Q: The site holds a lone phenylalanine, in a loop just past a helix rich in charged residues. It belongs to a heavy-metal-associated domain-containing protein from Armatimonadota, and the binder is an antibody Fv.

Target: MATETVAFVAPDIHCDGCATSIRRSLGKMAGVQAVDVHVGDRTVTVSFDPGVISPASLRERLEQAGFPAE

Starting Fv: VH: EVKLVESGGGLVKPGGSLKLSCTASGITFSSRTMSWVRQIPEKRLEWVASITPDGNIYYPDSVKGRFTISRDNVRNILYLQMSSLRSEDTALYYCARPFTFSYWGQGTLVTVSS VL: DIVMTQAAFSNPVTLGTSASISCRSTKSVEDDGGITFLYWYLQKPGQSPQLLIYQASILASGVPDRFSSSGSGTDFTLRISRVEAEDVGVYYCAQGLNYRWTFGGGTKLEIK

This is the structural model for those sequences.
Amino acid sequence: MATETVAFVAPDIHCDGCATSIRRSLGKMAGVQAVDVHVGDRTVTVSFDPGVISPASLRERLEQAGFPAE
Amino acid sequence: EVKLVESGGGLVKPGGSLKLSCTASGITFSSRTMSWVRQIPEKRLEWVASITPDGNIYYPDSVKGRFTISRDNVRNILYLQMSSLRSEDTALYYCARPFTFSYWGQGTLVTVSS
Amino acid sequence: DIVMTQAAFSNPVTLGTSASISCRSTKSVEDDGGITFLYWYLQKPGQSPQLLIYQASILASGVPDRFSSSGSGTDFTLRISRVEAEDVGVYYCAQGLNYRWTFGGGTKLEIK
């Protein structure tokens, strides 16, 4: 029902393999509806259900995957 | 540029206490998991504590109950309060992020000896 | 706790040839969400550790592509093609599953 969008700048994104890893790692989380990774801008955009998951949880998962956000 | 600087190491007797500090600059400190890792002279790296941005705290059994990690997100300082120190706690203590954007300080030496 | 095991010394290698360093864990280091929490670090003499590889296979920024890692489950190998003098040091594997980090004992790269 509810959908919010958050964008992260993750400076360590440097290749298509990074983007694939991020999509997989975030995409499997409950409440995540879409993950868009833009390698050129080093940006991750996530659509999510705020009743299920928070931006803080998304930020933590990015850190675990190796791409800490600014 | 990210810079981590540890301080507070020194000589302490068994059973004693010591508080380590790590000053961070060049990083969004409050949004990062921070860790302490120690290196026993000549050899082994051993993780001793982590604290997440949300305040979740993790320790291995070897230090649980004796060490307390904390952070000051205003001053960008990571702390390690050590108590009930033992000779096996003698090590070089690094402030670190051992995940993929790995920053390590130069370490601060803790010597536990009679 | 997951124990990470490495031999203390590599097989000695000649500069310009390949080296392999093995690491074994007592349990899988992969979580349900698809991250393999396996990491390789190099500690050069007198320096702090530096990250080489994360998620078992992804090169850290600035690491030359002559470094690679393979393996899955509990058995992992770091490979260095065309070993250079600057590669001398101790290589550590580590795992970080469930925020409970453990490190291998380190493998010293030996040059003939």

How should I read the trials?

A: Every structure is computed, and every verdict on binding comes from a prediction, not a measurement. Binder residues are marked VH or VL and numbered sequentially along each chain; unmarked residues are the target's. Each trial is compared with the working design, the best so far.

Q: Which way do VH T33→L and VL G34→V shift predicted affinity?

A: Downward. In CDR-H1, VH L33 gives up threonine's hydrogen bonds to E63. In CDR-L1, VL V34 rests against S21 and R24, replacing glycine's backbone hydrogen bond to R24. The whole pose shifts, and neither edit can be blamed alone.

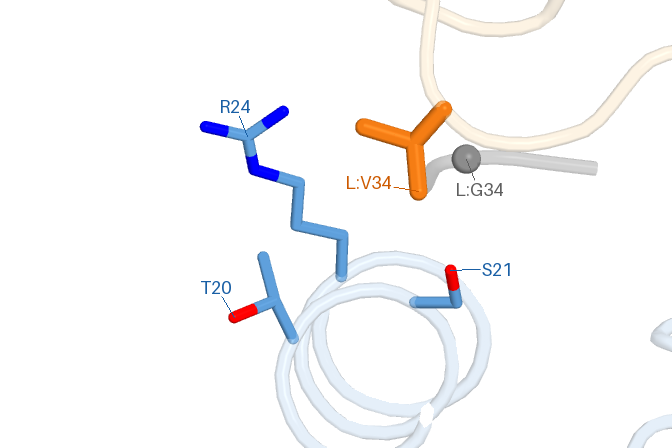
VL G34→V near target T20, S21 and R24, with the old binder overlaid on the new pose, the old side chain gray, the new orange and target residues blue. Throughout, dashed lines are the polar contacts of just the one model drawn; the discussion ignores those that don't recur across predictions.

Q: Would VH T33→L with VH P98→G hurt binding?

A: No, it should help greatly, and this becomes the working design. VH L33 and CDR-H3's G98 only graze E63, but VL I58 now meets F67 and the VL L59 backbone hydrogen-bonds to H14. Replacing rigid proline with glycine may let the Fv settle differently, though the edits share the credit.

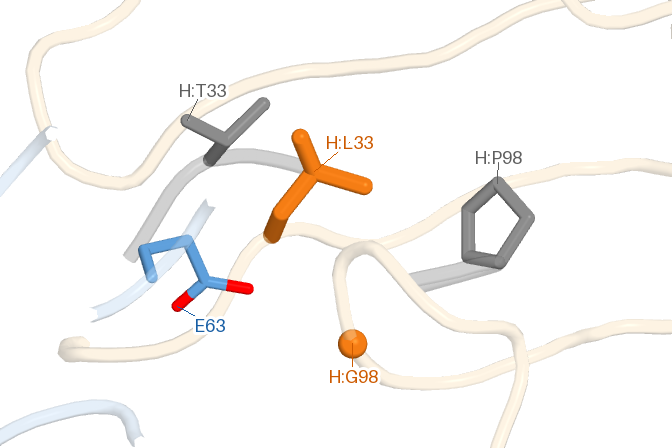
VH T33→L and P98→G beside target E63.

Q: Is the variant with VL F37→I and Y54→F predicted to bind more strongly?

A: No, far more weakly. Framework residue VL F54 still lies against G66 and F67, but CDR-L1's I37 hardly reaches Q64, which the aromatic ring covered. Hydrogen bonds from VL G34 and Q55 to R24 also vanish, suggesting a wider loosening.

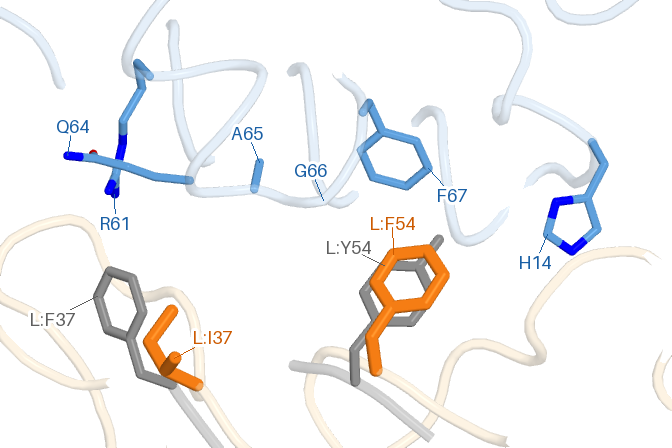
VL F37→I and Y54→F near target Q64, G66 and F67.

Q: Where do VH L33→S and VL G33→D take affinity?

A: Sharply downward, in the prediction. VH S33 hydrogen-bonds to E63, while VL D33 touches K28 and trades glycine's backbone bond to R61 for a salt bridge. The charges suit, but VL contacts with R24, Q64 and F67 are lost, which may outweigh the gains.

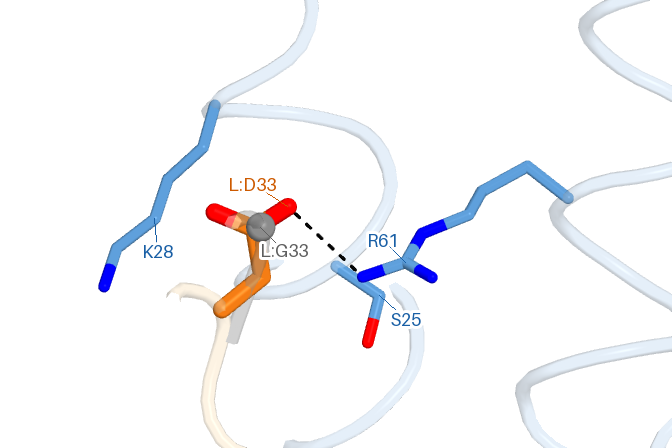
VL G33→D near target S25, K28 and R61.

Q: Would VH T28→S weaken the hold?

A: No, it likely has no real effect. Neither residue makes steady target contact from this CDR-H1 position, although VL Q55 loses its bond to R24. The working design keeps threonine.

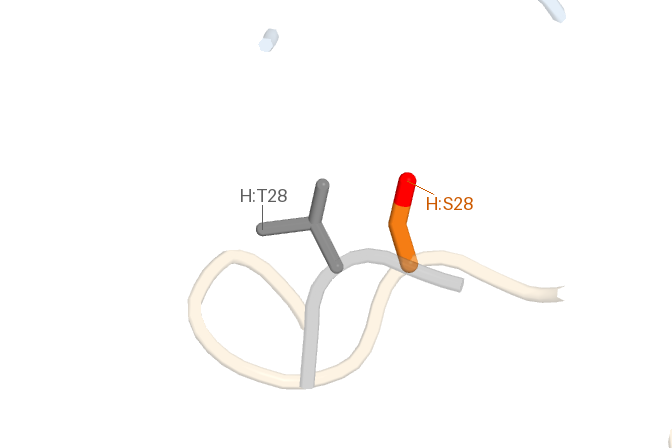
VH T28→S, with no target residue close enough to draw.

Q: Does VH F99→A bind more strongly?

A: No, it is predicted to bind more weakly. This CDR-H3 residue keeps its backbone hydrogen bond and contact with E63, but alanine cannot reach Q64. The ring probably helps by covering the carbon-rich stems of both polar side chains.

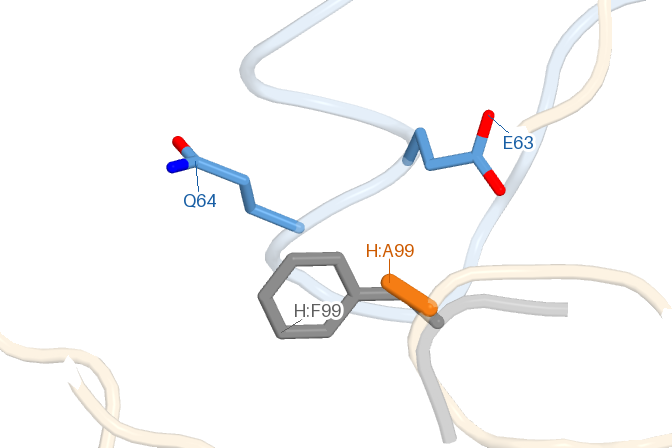
VH F99→A beside target E63 and Q64.

Q: In which direction do VH R32→I and G98→Q move affinity?

A: Steeply downward, as modelled. In CDR-H1, arginine lay against P68 and hydrogen-bonded to the A69 backbone; isoleucine does neither. VH Q98, like glycine, just brushes E63, and VL Y99 loses its bond to Q64. Either edit could be responsible.

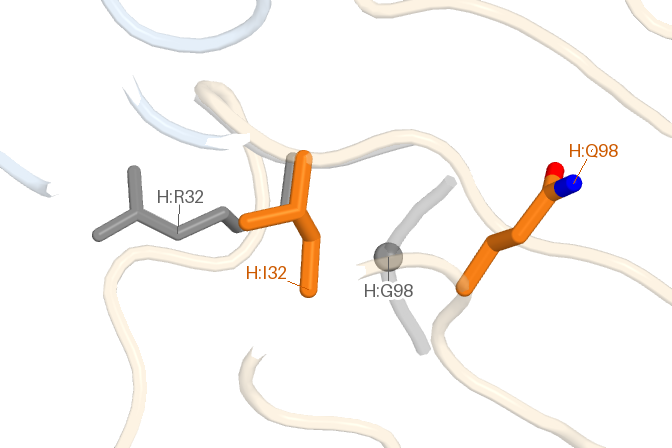
VH R32→I and G98→Q, with the old binder overlaid on the new pose and no target residue close enough to draw.

Q: Would VH F99→Y with VL Y99→F hurt?

A: Yes, it is predicted to. VH Y99 keeps phenylalanine's contacts. In CDR-L3, VL F99 touches E60 but lacks the hydroxyl that bonded to E60 and Q64, a plausible cause that this pair cannot isolate. VL bonds to R24 also disappear.

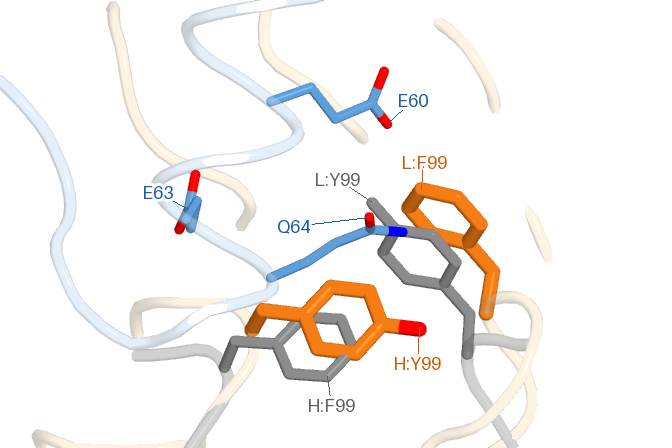
VH F99→Y and VL Y99→F near target E60, E63 and Q64.

Q: Is VL I35→P expected to bind more tightly?

A: No, much more weakly. This CDR-L1 isoleucine nestles among S25, R61, Q64 and A65. Proline loses Q64, and the bonds from VL G33 to R61 and VL Q55 to R24 go too. Its ring probably fills the space less well and constrains the loop.

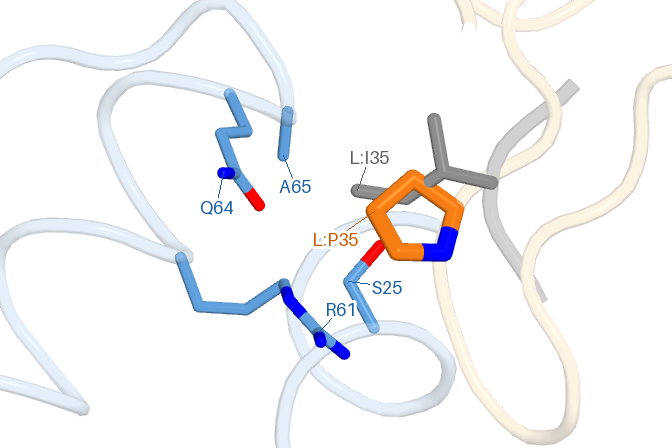
VL I35→P among target S25, R61, Q64 and A65.

Q: Which way does VL D31→N push affinity?

A: Downward, by prediction. The CDR-L1 aspartate forms a salt bridge with R61, whereas asparagine merely skims Q64. Their shapes are similar, so the negative charge seems to be what matters.

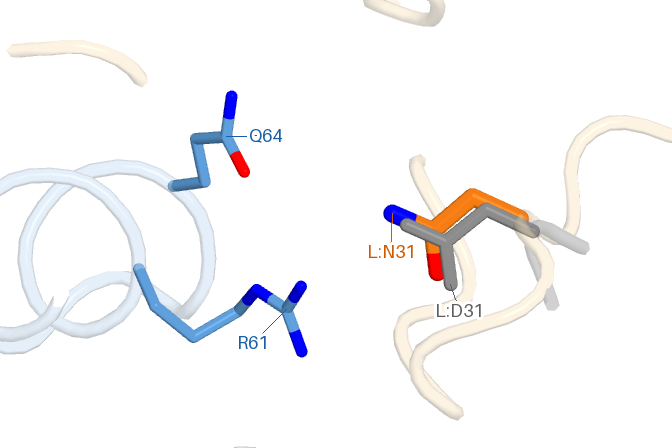
VL D31→N near target R61 and Q64.

Q: Would VH R32→S with L33→S harm binding?

A: No, the predicted binding is about the same. VH S32 lets go of P68 and A69, but VH S31 picks up A69 and E70, VH S33 hydrogen-bonds to E63, and VH R97 forms a salt bridge with D12. Gains and losses may cancel, and the working design stays.

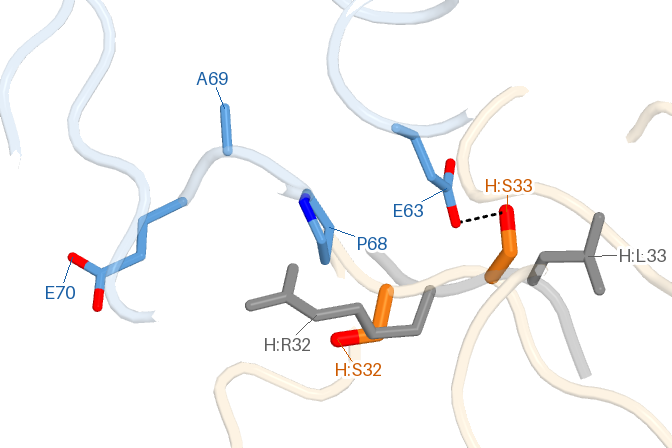
VH R32→S and L33→S near target E63, P68, A69 and E70.

Q: Does VH R32→Q bind more strongly?

A: Yes, it is predicted to, and the edit joins the working design. Glutamine keeps the P68 contact without the A69 bond. VL I58 leaves F67, while VH R97 pairs with D12. A neutral side chain that still reaches P68 may favor that salt bridge without giving up packing.

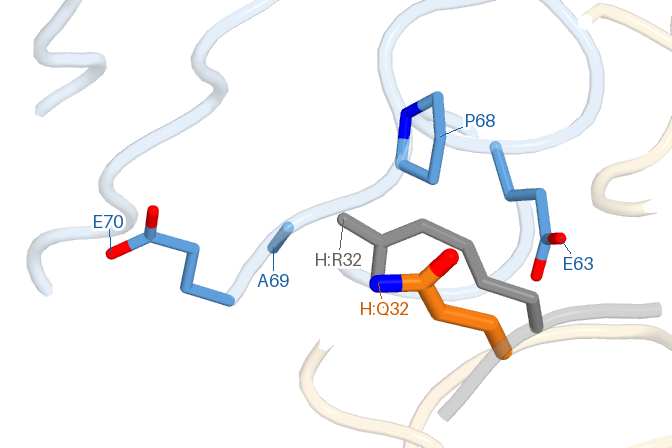
VH R32→Q near target E63, P68, A69 and E70.

Q: How does VL I35→T shift affinity?

A: It likely drops. Threonine hydrogen-bonds to S25 and R61 but gives up isoleucine's broad packing, and VL G34 loses its bond to R24. As with proline, a smaller side chain seems to fill this spot less well.

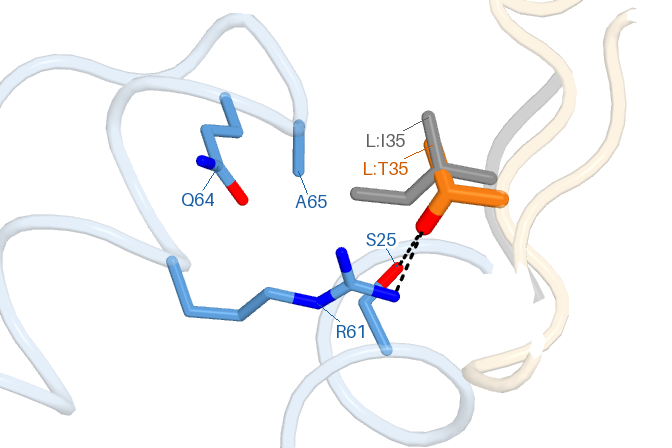
VL I35→T among target S25, R61, Q64 and A65.

Q: Would VH Q32→R with L33→S hurt?

A: Yes, badly, according to the prediction. VH R32 scarcely meets P68, and VH S33 bonds to E63 in place of leucine's backbone. The VH R97 bridge to D12 goes, as do VL G33's bond to R61 and VL Y54's contact with F67. This undoes the glutamine gain, and serine may add to the cost when paired with arginine.

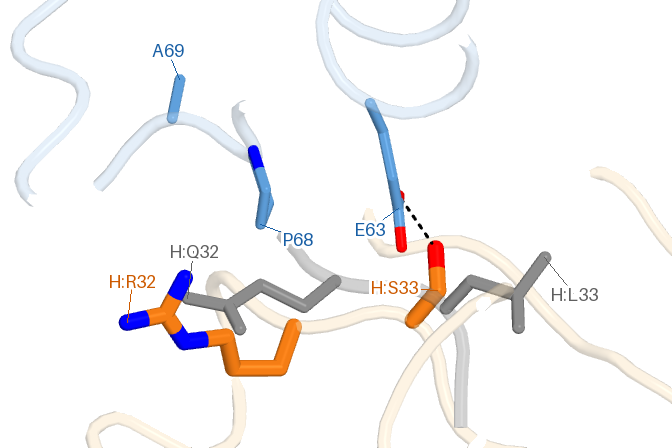
VH Q32→R and L33→S near target E63, P68 and A69.

Q: Is the variant with VH G98→H and VL F37→W predicted to bind more strongly?

A: No, far more weakly. Histidine bonds to the E63 backbone and meets G66 and P68, while tryptophan keeps the Q64 contact. But VH R97 loses D12 and VH F99 loses its backbone bond to E63. Added bulk at either position may displace CDR-H3.

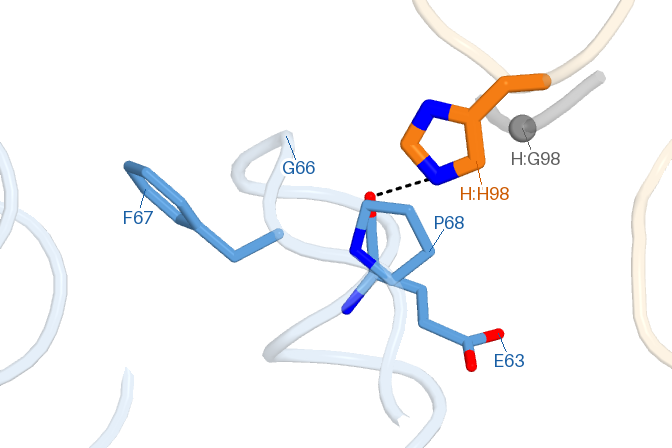
VH G98→H near target E63, G66, F67 and P68.

Q: Which design comes out best?

A: The one carrying VH R32→Q, T33→L and P98→G, with VL unchanged. Its modelled interface is confident, and it is predicted to bind far better than the start.

Final Fv: VH: EVKLVESGGGLVKPGGSLKLSCTASGITFSSQLMSWVRQIPEKRLEWVASITPDGNIYYPDSVKGRFTISRDNVRNILYLQMSSLRSEDTALYYCARGFTFSYWGQGTLVTVSS VL: DIVMTQAAFSNPVTLGTSASISCRSTKSVEDDGGITFLYWYLQKPGQSPQLLIYQASILASGVPDRFSSSGSGTDFTLRISRVEAEDVGVYYCAQGLNYRWTFGGGTKLEIK

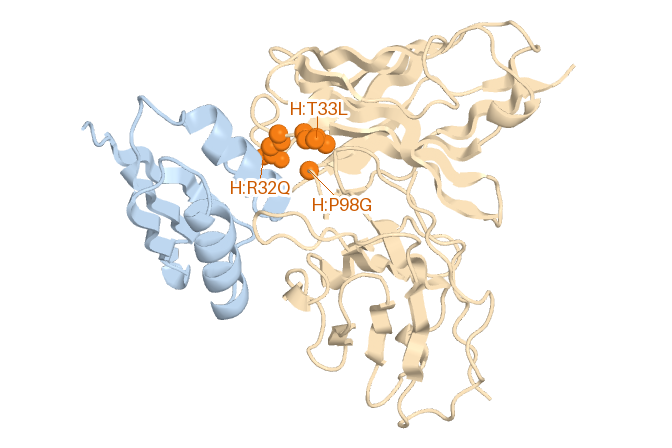
The final complex, with the target pale blue, the binder pale orange and side chains that differ from the start as orange spheres.

Q: What does this target want from a binder?

A: The predictions favor close packing around R61, E63 and Q64, edged with polar contacts. Single edits support a branched hydrophobic side chain at VL I35, an aromatic ring at VH F99, a negative charge at VL D31 facing R61, and neutral glutamine at VH 32 against P68.

Paired edits give less certain support to VH L33 and G98, the VL F37 ring, the VL Y99 hydroxyl, and VL G33 and G34, whose backbones bond to R61 and R24. The best model also pairs VH R97 with D12, lays VL Y54 against F67, and bonds VL Q55 to S21 and R24.

The predictions argue against shrinking VL I35 or VH F99 and against neutralizing VL D31, and they suggest caution about enlarging those glycines. A new hydrogen bond or salt bridge is no sure gain when it costs the contacts around it.